# Fitting a minibinder to a TetR-like C-terminal domain

A surface that mixes leucines and valines with charged and aromatic side chains poses two problems: a binder must cover the nonpolar patches while leaving the polar groups suitable partners. Here that surface belongs to a Tetracyclin repressor-like C-terminal domain-containing protein from unclassified Acidobacteriota, and the binder has three helices and 67 residues. All structures and binding effects are computational estimates, untested by experiment.

Target sequence, possibly a single domain: MTAGALVQRFGSKRELVRAQARYAAATGDIGFGAPRTARLSSPLRALRAVTAVHAKLAESPCAALRNLAYLQNDLADPVLRRHLLRLGRAARARYEQLLADAVLSGELRADTDVRALARMIEVTLGGSYLAWTLYREGPAATHLRKDLDATLRPYLRRGVERAGS

Starting binder: MSEEELEEIAKRFQKAFENAAEKYAEAKKKGSEDVDKAFIELAEVEVAFLMMPPEVRKFILRKEEEQ

Co-folded model of the target and the binder:
Amino acid sequence: MTAGALVQRFGSKRELVRAQARYAAATGDIGFGAPRTARLSSPLRALRAVTAVHAKLAESPCAALRNLAYLQNDLADPVLRRHLLRLGRAARARYEQLLADAVLSGELRADTDVRALARMIEVTLGGSYLAWTLYREGPAATHLRKDLDATLRPYLRRGVERAGS
Amino acid sequence: MSEEELEEIAKRFQKAFENAAEKYAEAKKKGSEDVDKAFIELAEVEVAFLMMPPEVRKFILRKEEEQ
């Protein structure tokens, strides 16, 4: 796809920036080794599945170190940092949407502050990733899942807690 | 990596991105149960992009800004 074709399809830089913000909506062949979750019936299950996808950044200590080096580069490079910020905002909005759906579905307490919880999940998963690169005990996916669940636990509705989360 | 290889990677990424953007927008407008699946698919593309080397990612971003 040429740059001219992109402008015609989206009309302007403003529309292209919106398309970039929707970038995480991409599917298909890029998701190598992604979990098959074709029949998700629960927003919290969807959130846990997304965490498993992010764990691919740490499938091995070598991969995790490489991706941390990329992150360091991204934070220092104005072009990459600006894009990483857009990705981070899109990811947080995605978490907020799943959490809001979980409140509506009854999985989370009705009084859940979904914006605050989404931010805390982002912080927790980032911290969990860094801790795993140091300790390297078991699969990173296990730790990310465990830390996500611990972060969610105070907000679960009583019946969901009983179901063996 | 050659410029031709970078162009092919950028084209494939742009197609995946366009597919994802369209699917997400449609699911969100319709209030579809597929919104949850679309969120997972968003994460898949995001991770794939983040696993690319920084120079490849800058090339892709630069091509998109040349409009």

Initially, the binder's second helix lies against target V50, V53, L57 and R94, while its third reaches target D74, D77 and L80. Each design is compared with the baseline, the best design so far. Substitutions always refer to the binder.

## L42S and K58E

What follows from serine in the second helix and a charge reversal in the third?

Prediction: The design underperforms in silico. Binder L42 only grazes the target, whereas K58 rests on target L80 and forms a salt bridge with D77. Glutamate could repel that aspartate, but the variant has no reliable pose to confirm this.

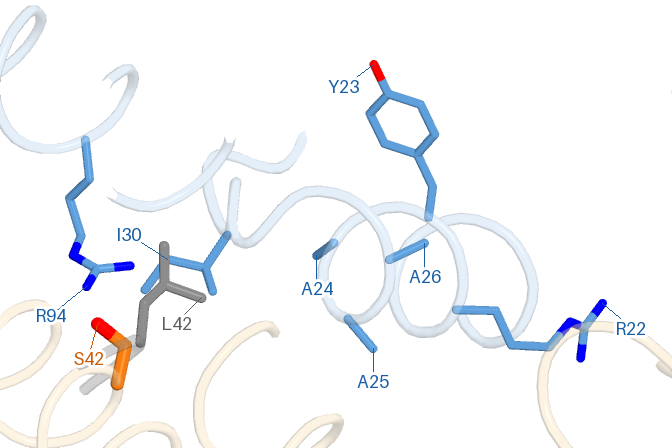
L42S near target Y23, A26 and R94, with the old side chain gray, the new one orange and target residues blue. Here and below, any dashes link polar atoms that lie close in one sampled model; some don't hold up in repeat predictions, and the text doesn't count them.

## E44Y and F49V

How does the second helix fare with one aromatic ring added and another removed?

Prediction: The modelled interface deteriorates. Tyrosine 44 keeps the glutamate's contact with target V53 and adds P35 and K56, but valine 49 loses the phenylalanine's contact with target H83. The pose shifts, and the lost ring may cost more than the new one supplies.

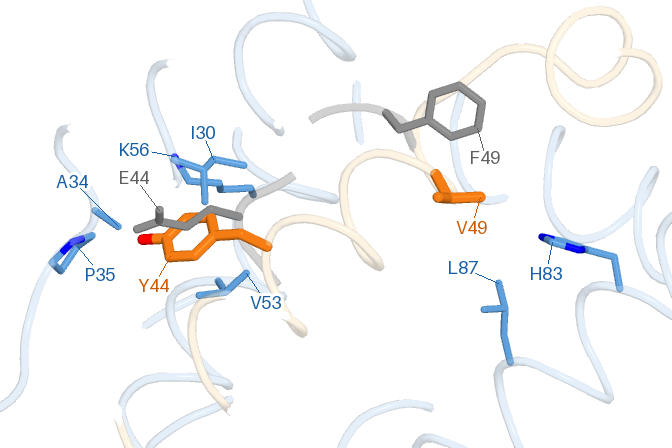
E44Y and F49V with target P35, V53, K56 and H83.

## A16F and F49Y

What do phenylalanine in the first helix and tyrosine in the second contribute?

Prediction: Performance in silico is essentially unchanged, so the baseline stays. Neither residue at binder position 16 makes a lasting contact. In a shifted pose, tyrosine 49 retains target H83 and adds L87, suggesting that either aromatic ring fits.

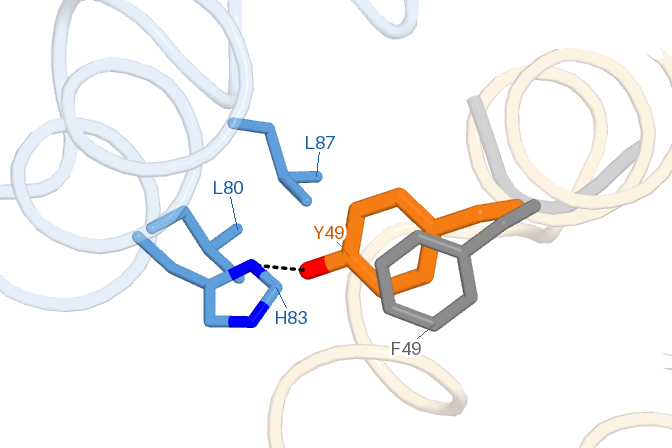
F49Y near target H83 and L87, with the old binder overlaid on the new pose.

## F17L and Y24R

What happens when two first-helix aromatics are replaced?

Prediction: The pair is predicted to weaken binding. In the baseline, binder F17 lies against target A19 and Y23, and binder Y24 against target A25. The rings may help seat this helix, but the variant's placement is too uncertain to explain the loss.

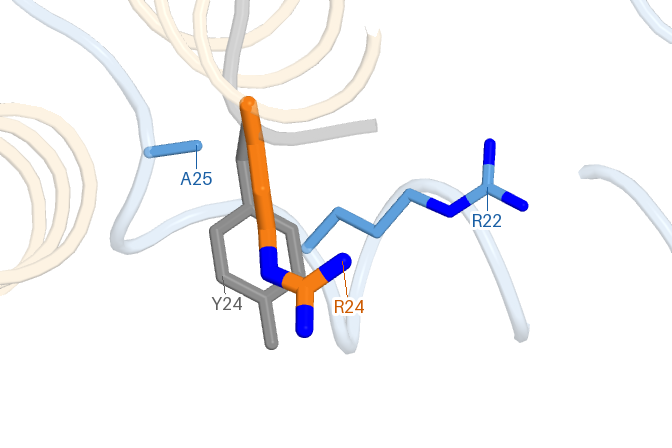
Y24R near target R22 and A25, with the variant overlaid on the earlier pose.

## M52I and K58I

How do isoleucines serve in the loop after the second helix and in the third helix?

Prediction: The modelled interface holds about level, and neither substitution is kept. As the pose shifts, binder position 52 trades a glancing contact with target Y70 for packing on Q20. Isoleucine 58 keeps target L80 but gives up the D77 salt bridge, which therefore seems dispensable here.

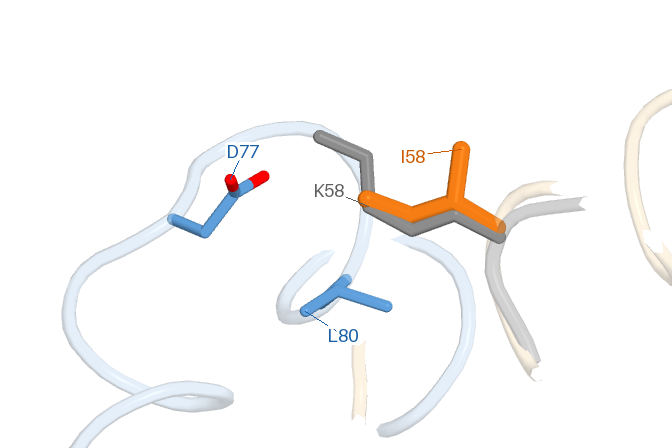
K58I beside target D77 and L80, with the old binder overlaid on the new pose.

## A43S and R57K

What comes of a new hydroxyl in the second helix and a shorter cation in the third?

Prediction: The design outperforms the baseline in silico by a wide margin, and both substitutions carry forward. Serine 43 only brushes target V50 and V53, where alanine packs. Lysine 57 preserves the salt bridge to target D74 and adds contact with L80.

The pose also shifts, bringing binder Y24, L50 and M51 against target R94, L84 and K56, respectively. This reseating may explain the gain, though neither substitution can be credited alone.

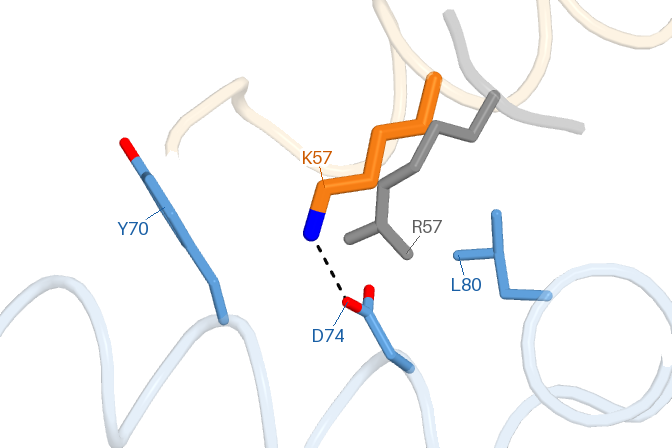
R57K with target Y70, D74 and L80.

## I40V and S43E

Can the second helix accommodate a smaller hydrophobe and a glutamate one turn apart?

Prediction: The modelled interface improves, making this the new baseline. With a shift in pose, binder position 40 moves from target A49 to T37, L40 and A46. Glutamate 43 packs on target V50 and hydrogen bonds to H54 and Y95. Its length plausibly lets it cross nonpolar surface to polar partners that serine cannot reach.

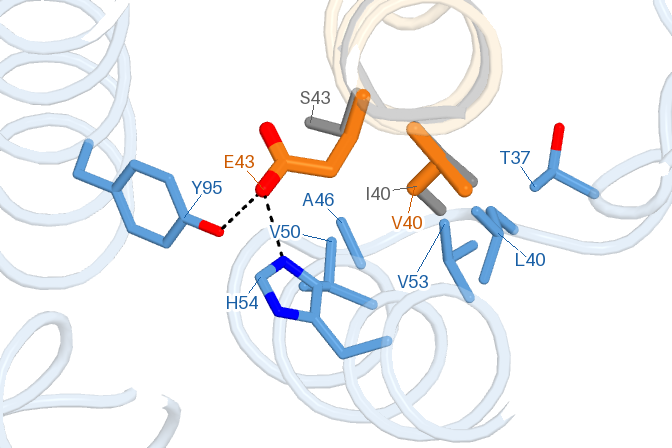
I40V and S43E with target L40, A46, V50, H54 and Y95, the old binder overlaid on the new pose.

## V40S and E46Y

What if a second-helix valine becomes polar and a nearby acid becomes aromatic?

Prediction: Binding is predicted to weaken sharply. Serine 40 loses the valine's packing on target T37, L40 and A46. Tyrosine 46 abandons the salt bridge with target R94, instead hydrogen bonding to H83 and touching L87. The binder adopts a different pose, perhaps because two anchors disappear together.

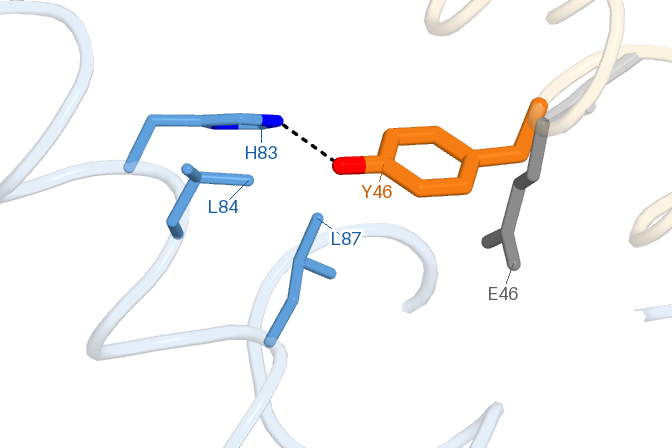
E46Y near target H83 and L87, with the old binder overlaid on the new pose.

## F49T and M51F

What is the effect of moving a phenylalanine two places along the second helix?

Prediction: The modelled interface deteriorates severely. Threonine 49 loses the ring's contacts with target H83 and L87, echoing valine there. Phenylalanine 51 keeps target L57 but exchanges K56 for N67. The pose shifts and binder E43 stops packing on target H54, so the damage may extend beyond the substituted sites.

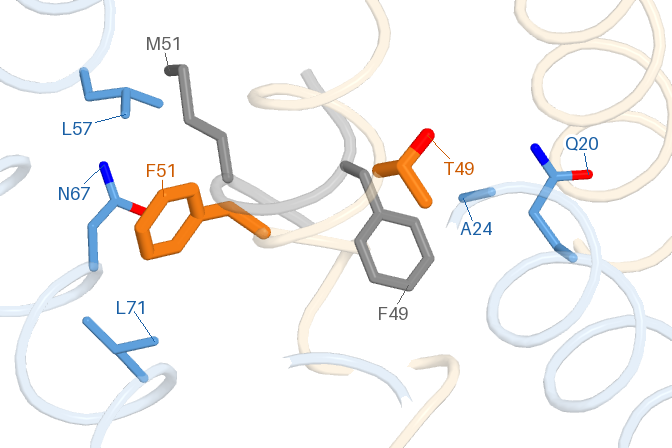
M51F and F49T with target L57 and N67, the old binder overlaid on the new pose.

## F13G and A16V

How do glycine and valine affect the first helix?

Prediction: This design underperforms in silico. Binder F13 has no lasting target contact in this baseline, and glycine merely skims target Y23 and T27. Position 16 moves from target F32 to I30. These contacts explain little, although both new residues generally favor helices less than those they replace.

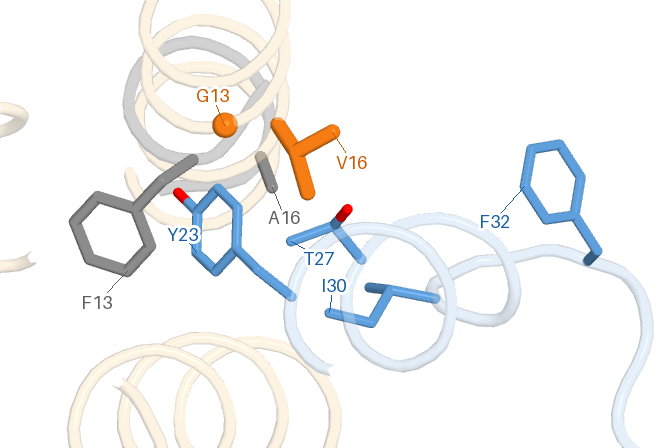
A16V and F13G with target Y23, T27, I30 and F32.

## L42K and V45A

What follows from adding a positive charge and trimming a valine in the second helix?

Prediction: A large loss of binding strength is predicted. Lysine 42 still lies against target R94, as leucine does, but brings a like charge close to it. Alanine 45 loses a faint contact with target F32. Repulsion is a plausible cause, though the two effects are not separated.

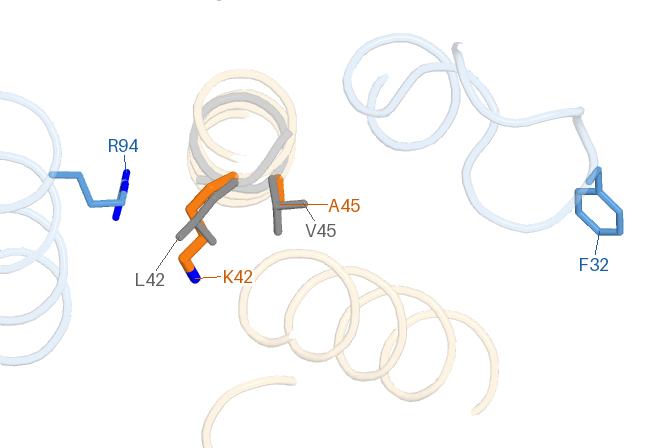
L42K and V45A with target R94 and F32.

## K37Y and K57Y

Can tyrosines stand in for lysines in the second and third helices?

Prediction: The design falls far short of the baseline in silico. Tyrosine 37 leaves target T37 and A38 to pack on L40 and hydrogen bond to its backbone. Tyrosine 57 adds target H83 and L84, with a hydrogen bond to the histidine, but cannot form the D74 salt bridge. Binder L50 also loses target L84. The new contacts apparently fail to repay these losses.

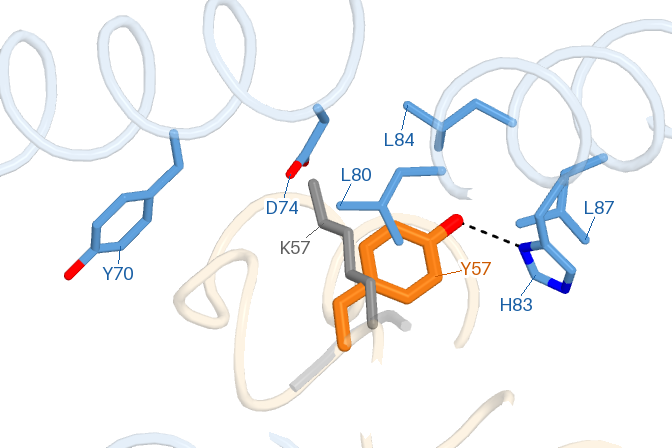
K57Y among target D74, L80, H83 and L84.

## K28D and F39L

What do an acid in the first helix and a smaller hydrophobe in the second do?

Prediction: The modelled interface deteriorates. In a shifted pose, binder position 28 leaves target Q97 for R36 and backbone hydrogen bonds to T37 and A38. Binder F39 nestles among target V50, R94, Y95 and L98, while leucine makes only marginal contact, suggesting that it underfills this pocket.

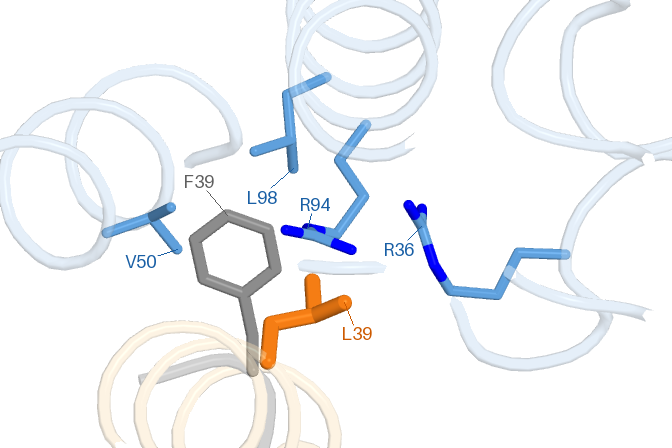
F39L near target V50, R94 and L98, with the old binder overlaid on the new pose.

## F39W and V40L

How do larger hydrophobes fare at these adjacent second-helix positions?

Prediction: The substitutions are predicted to weaken binding. Tryptophan 39 keeps the phenylalanine's partners and adds target L47, while leucine 40 moves from target T37, L40 and A46 to A49 and V50. The pose shifts and binder E43 loses its packing on target H54, so the added bulk may displace the helix.

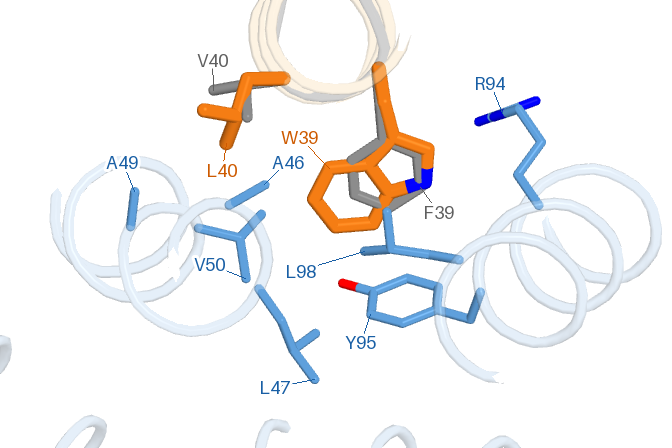
F39W and V40L with target L47, A49, V50 and Y95, the old binder overlaid on the new pose.

## M52K and P54Y

What happens with lysine in the loop and tyrosine near the start of the third helix?

Prediction: The design underperforms badly in silico. Binder position 52 hardly touches target Y70 with either side chain. Tyrosine 54 keeps target N73 but trades Y70 for L80 and a hydrogen bond to D77. Losing proline's rigidity may contribute to the shifted pose, in which binder D36 loses target S42 and P43.

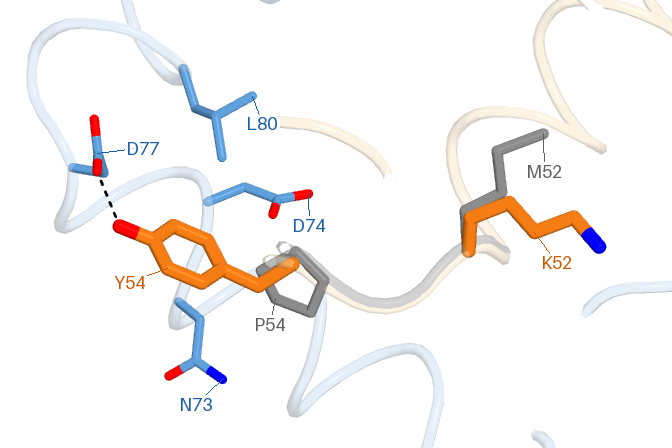
P54Y and M52K with target N73, D77 and L80, the old binder overlaid on the new pose.

## V40Y and M51W

What does a large aromatic toward each end of the second helix bring?

Prediction: Modelled binding weakens greatly. Tyrosine 40 keeps target T37 and L40 and exchanges A46 for A49, V50 and V53. Tryptophan 51 keeps target L57 and swaps K56 for N67 and L71. Meanwhile, binder E43 stops packing on target H54, and binder K57 on target D74 and L80. The rings may prop the surfaces apart.

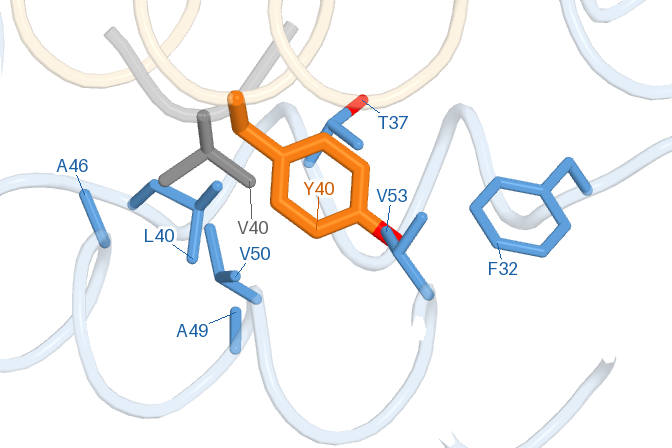
V40Y among target T37, L40, A49, V50 and V53.

## E8M and K37A

What is the effect of removing a charge from each of the first two helices?

Prediction: The modelled interface is neither better nor worse, and the baseline stands. Binder position 8 has no steady partner before or after. Alanine 37 gives up target T37 and A38 and only grazes L40, implying that the lysine's contacts contribute little.

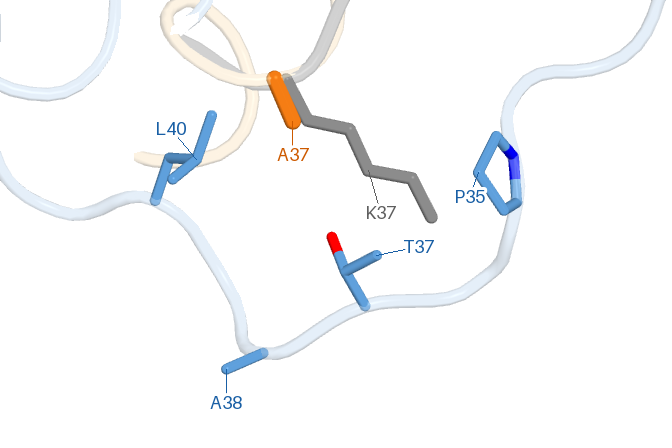
K37A near target T37, A38 and L40.

## D36N and E44A

What follows when two second-helix acids become neutral?

Prediction: The pair is predicted to strengthen binding and becomes the baseline. Binder D36 touches target P43 and hydrogen bonds to the S42 backbone, but sits near the like charge of target D101. Asparagine avoids that repulsion, packing on target L40 and bonding to its backbone. Alanine 44 retains target V53 and adds I30, nonpolar neighbors that may suit it better than glutamate. Either change could account for the gain.

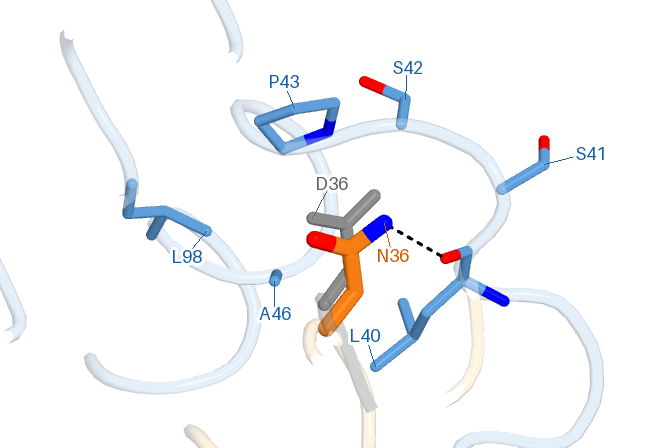
D36N with target L40, S42 and P43.

## E55D and K58L

How does the third helix respond to a shorter acid and a leucine?

Prediction: The design roughly matches the baseline in silico and is not adopted. Neither acid at binder position 55 engages the target steadily. Leucine 58 loses the salt bridge to target D77 but keeps L80 and adds V79. As with isoleucine, nonpolar packing seems an adequate replacement.

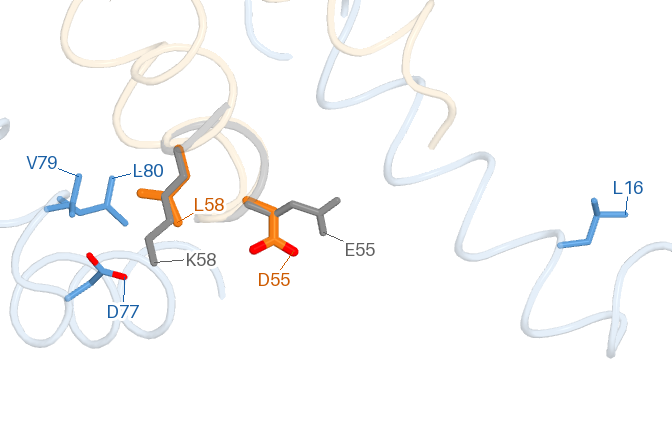
K58L and E55D with target D77, V79 and L80.

## What the target wants

The best design carries D36N, I40V, A43E, E44A and R57K. It far outperforms the starting binder in silico, and its interface is modelled with confidence.

Final binder: MSEEELEEIAKRFQKAFENAAEKYAEAKKKGSEDVNKAFVELEAVEVAFLMMPPEVKKFILRKEEEQ

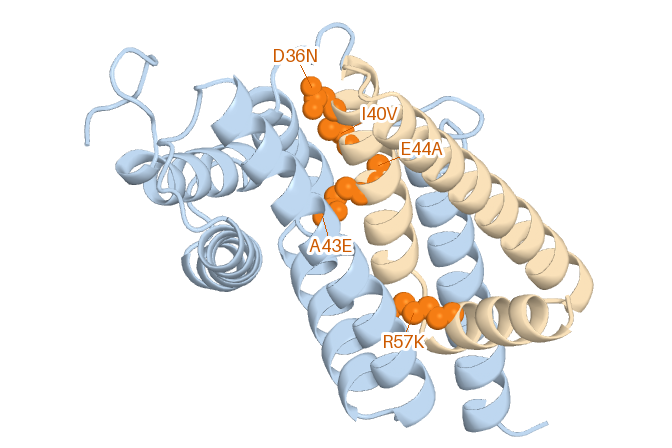
The final complex, with the target pale blue, the binder pale orange and side chains that differ from the start as orange spheres.

Because substitutions come in pairs, preferences at single positions are inferences. The predictions favor a closely fitted second helix, with binder F39 in the pocket formed by target V50, R94, Y95 and L98, and a compact valine at 40. They favor an aromatic at binder position 49 against target H83 and L87, flexible methionine at 51, and small, neutral alanine at 44.

Among polar groups, they favor binder E43 reaching target H54 and Y95, binder E46 paired with target R94, and neutral asparagine at 36 beside the target's loop. In the third helix, they favor retaining proline at 54 and lysine at 57, the latter against target D74 and L80. Binder position 58 accepts lysine, leucine or isoleucine.

The models argue against like charges near target R94, D101 and possibly D77, small side chains at binder position 49, and extra bulk at 39, 40 or 51. Larger residues often reach more of this target, but the predictions favor side chains that leave the surrounding contacts in place.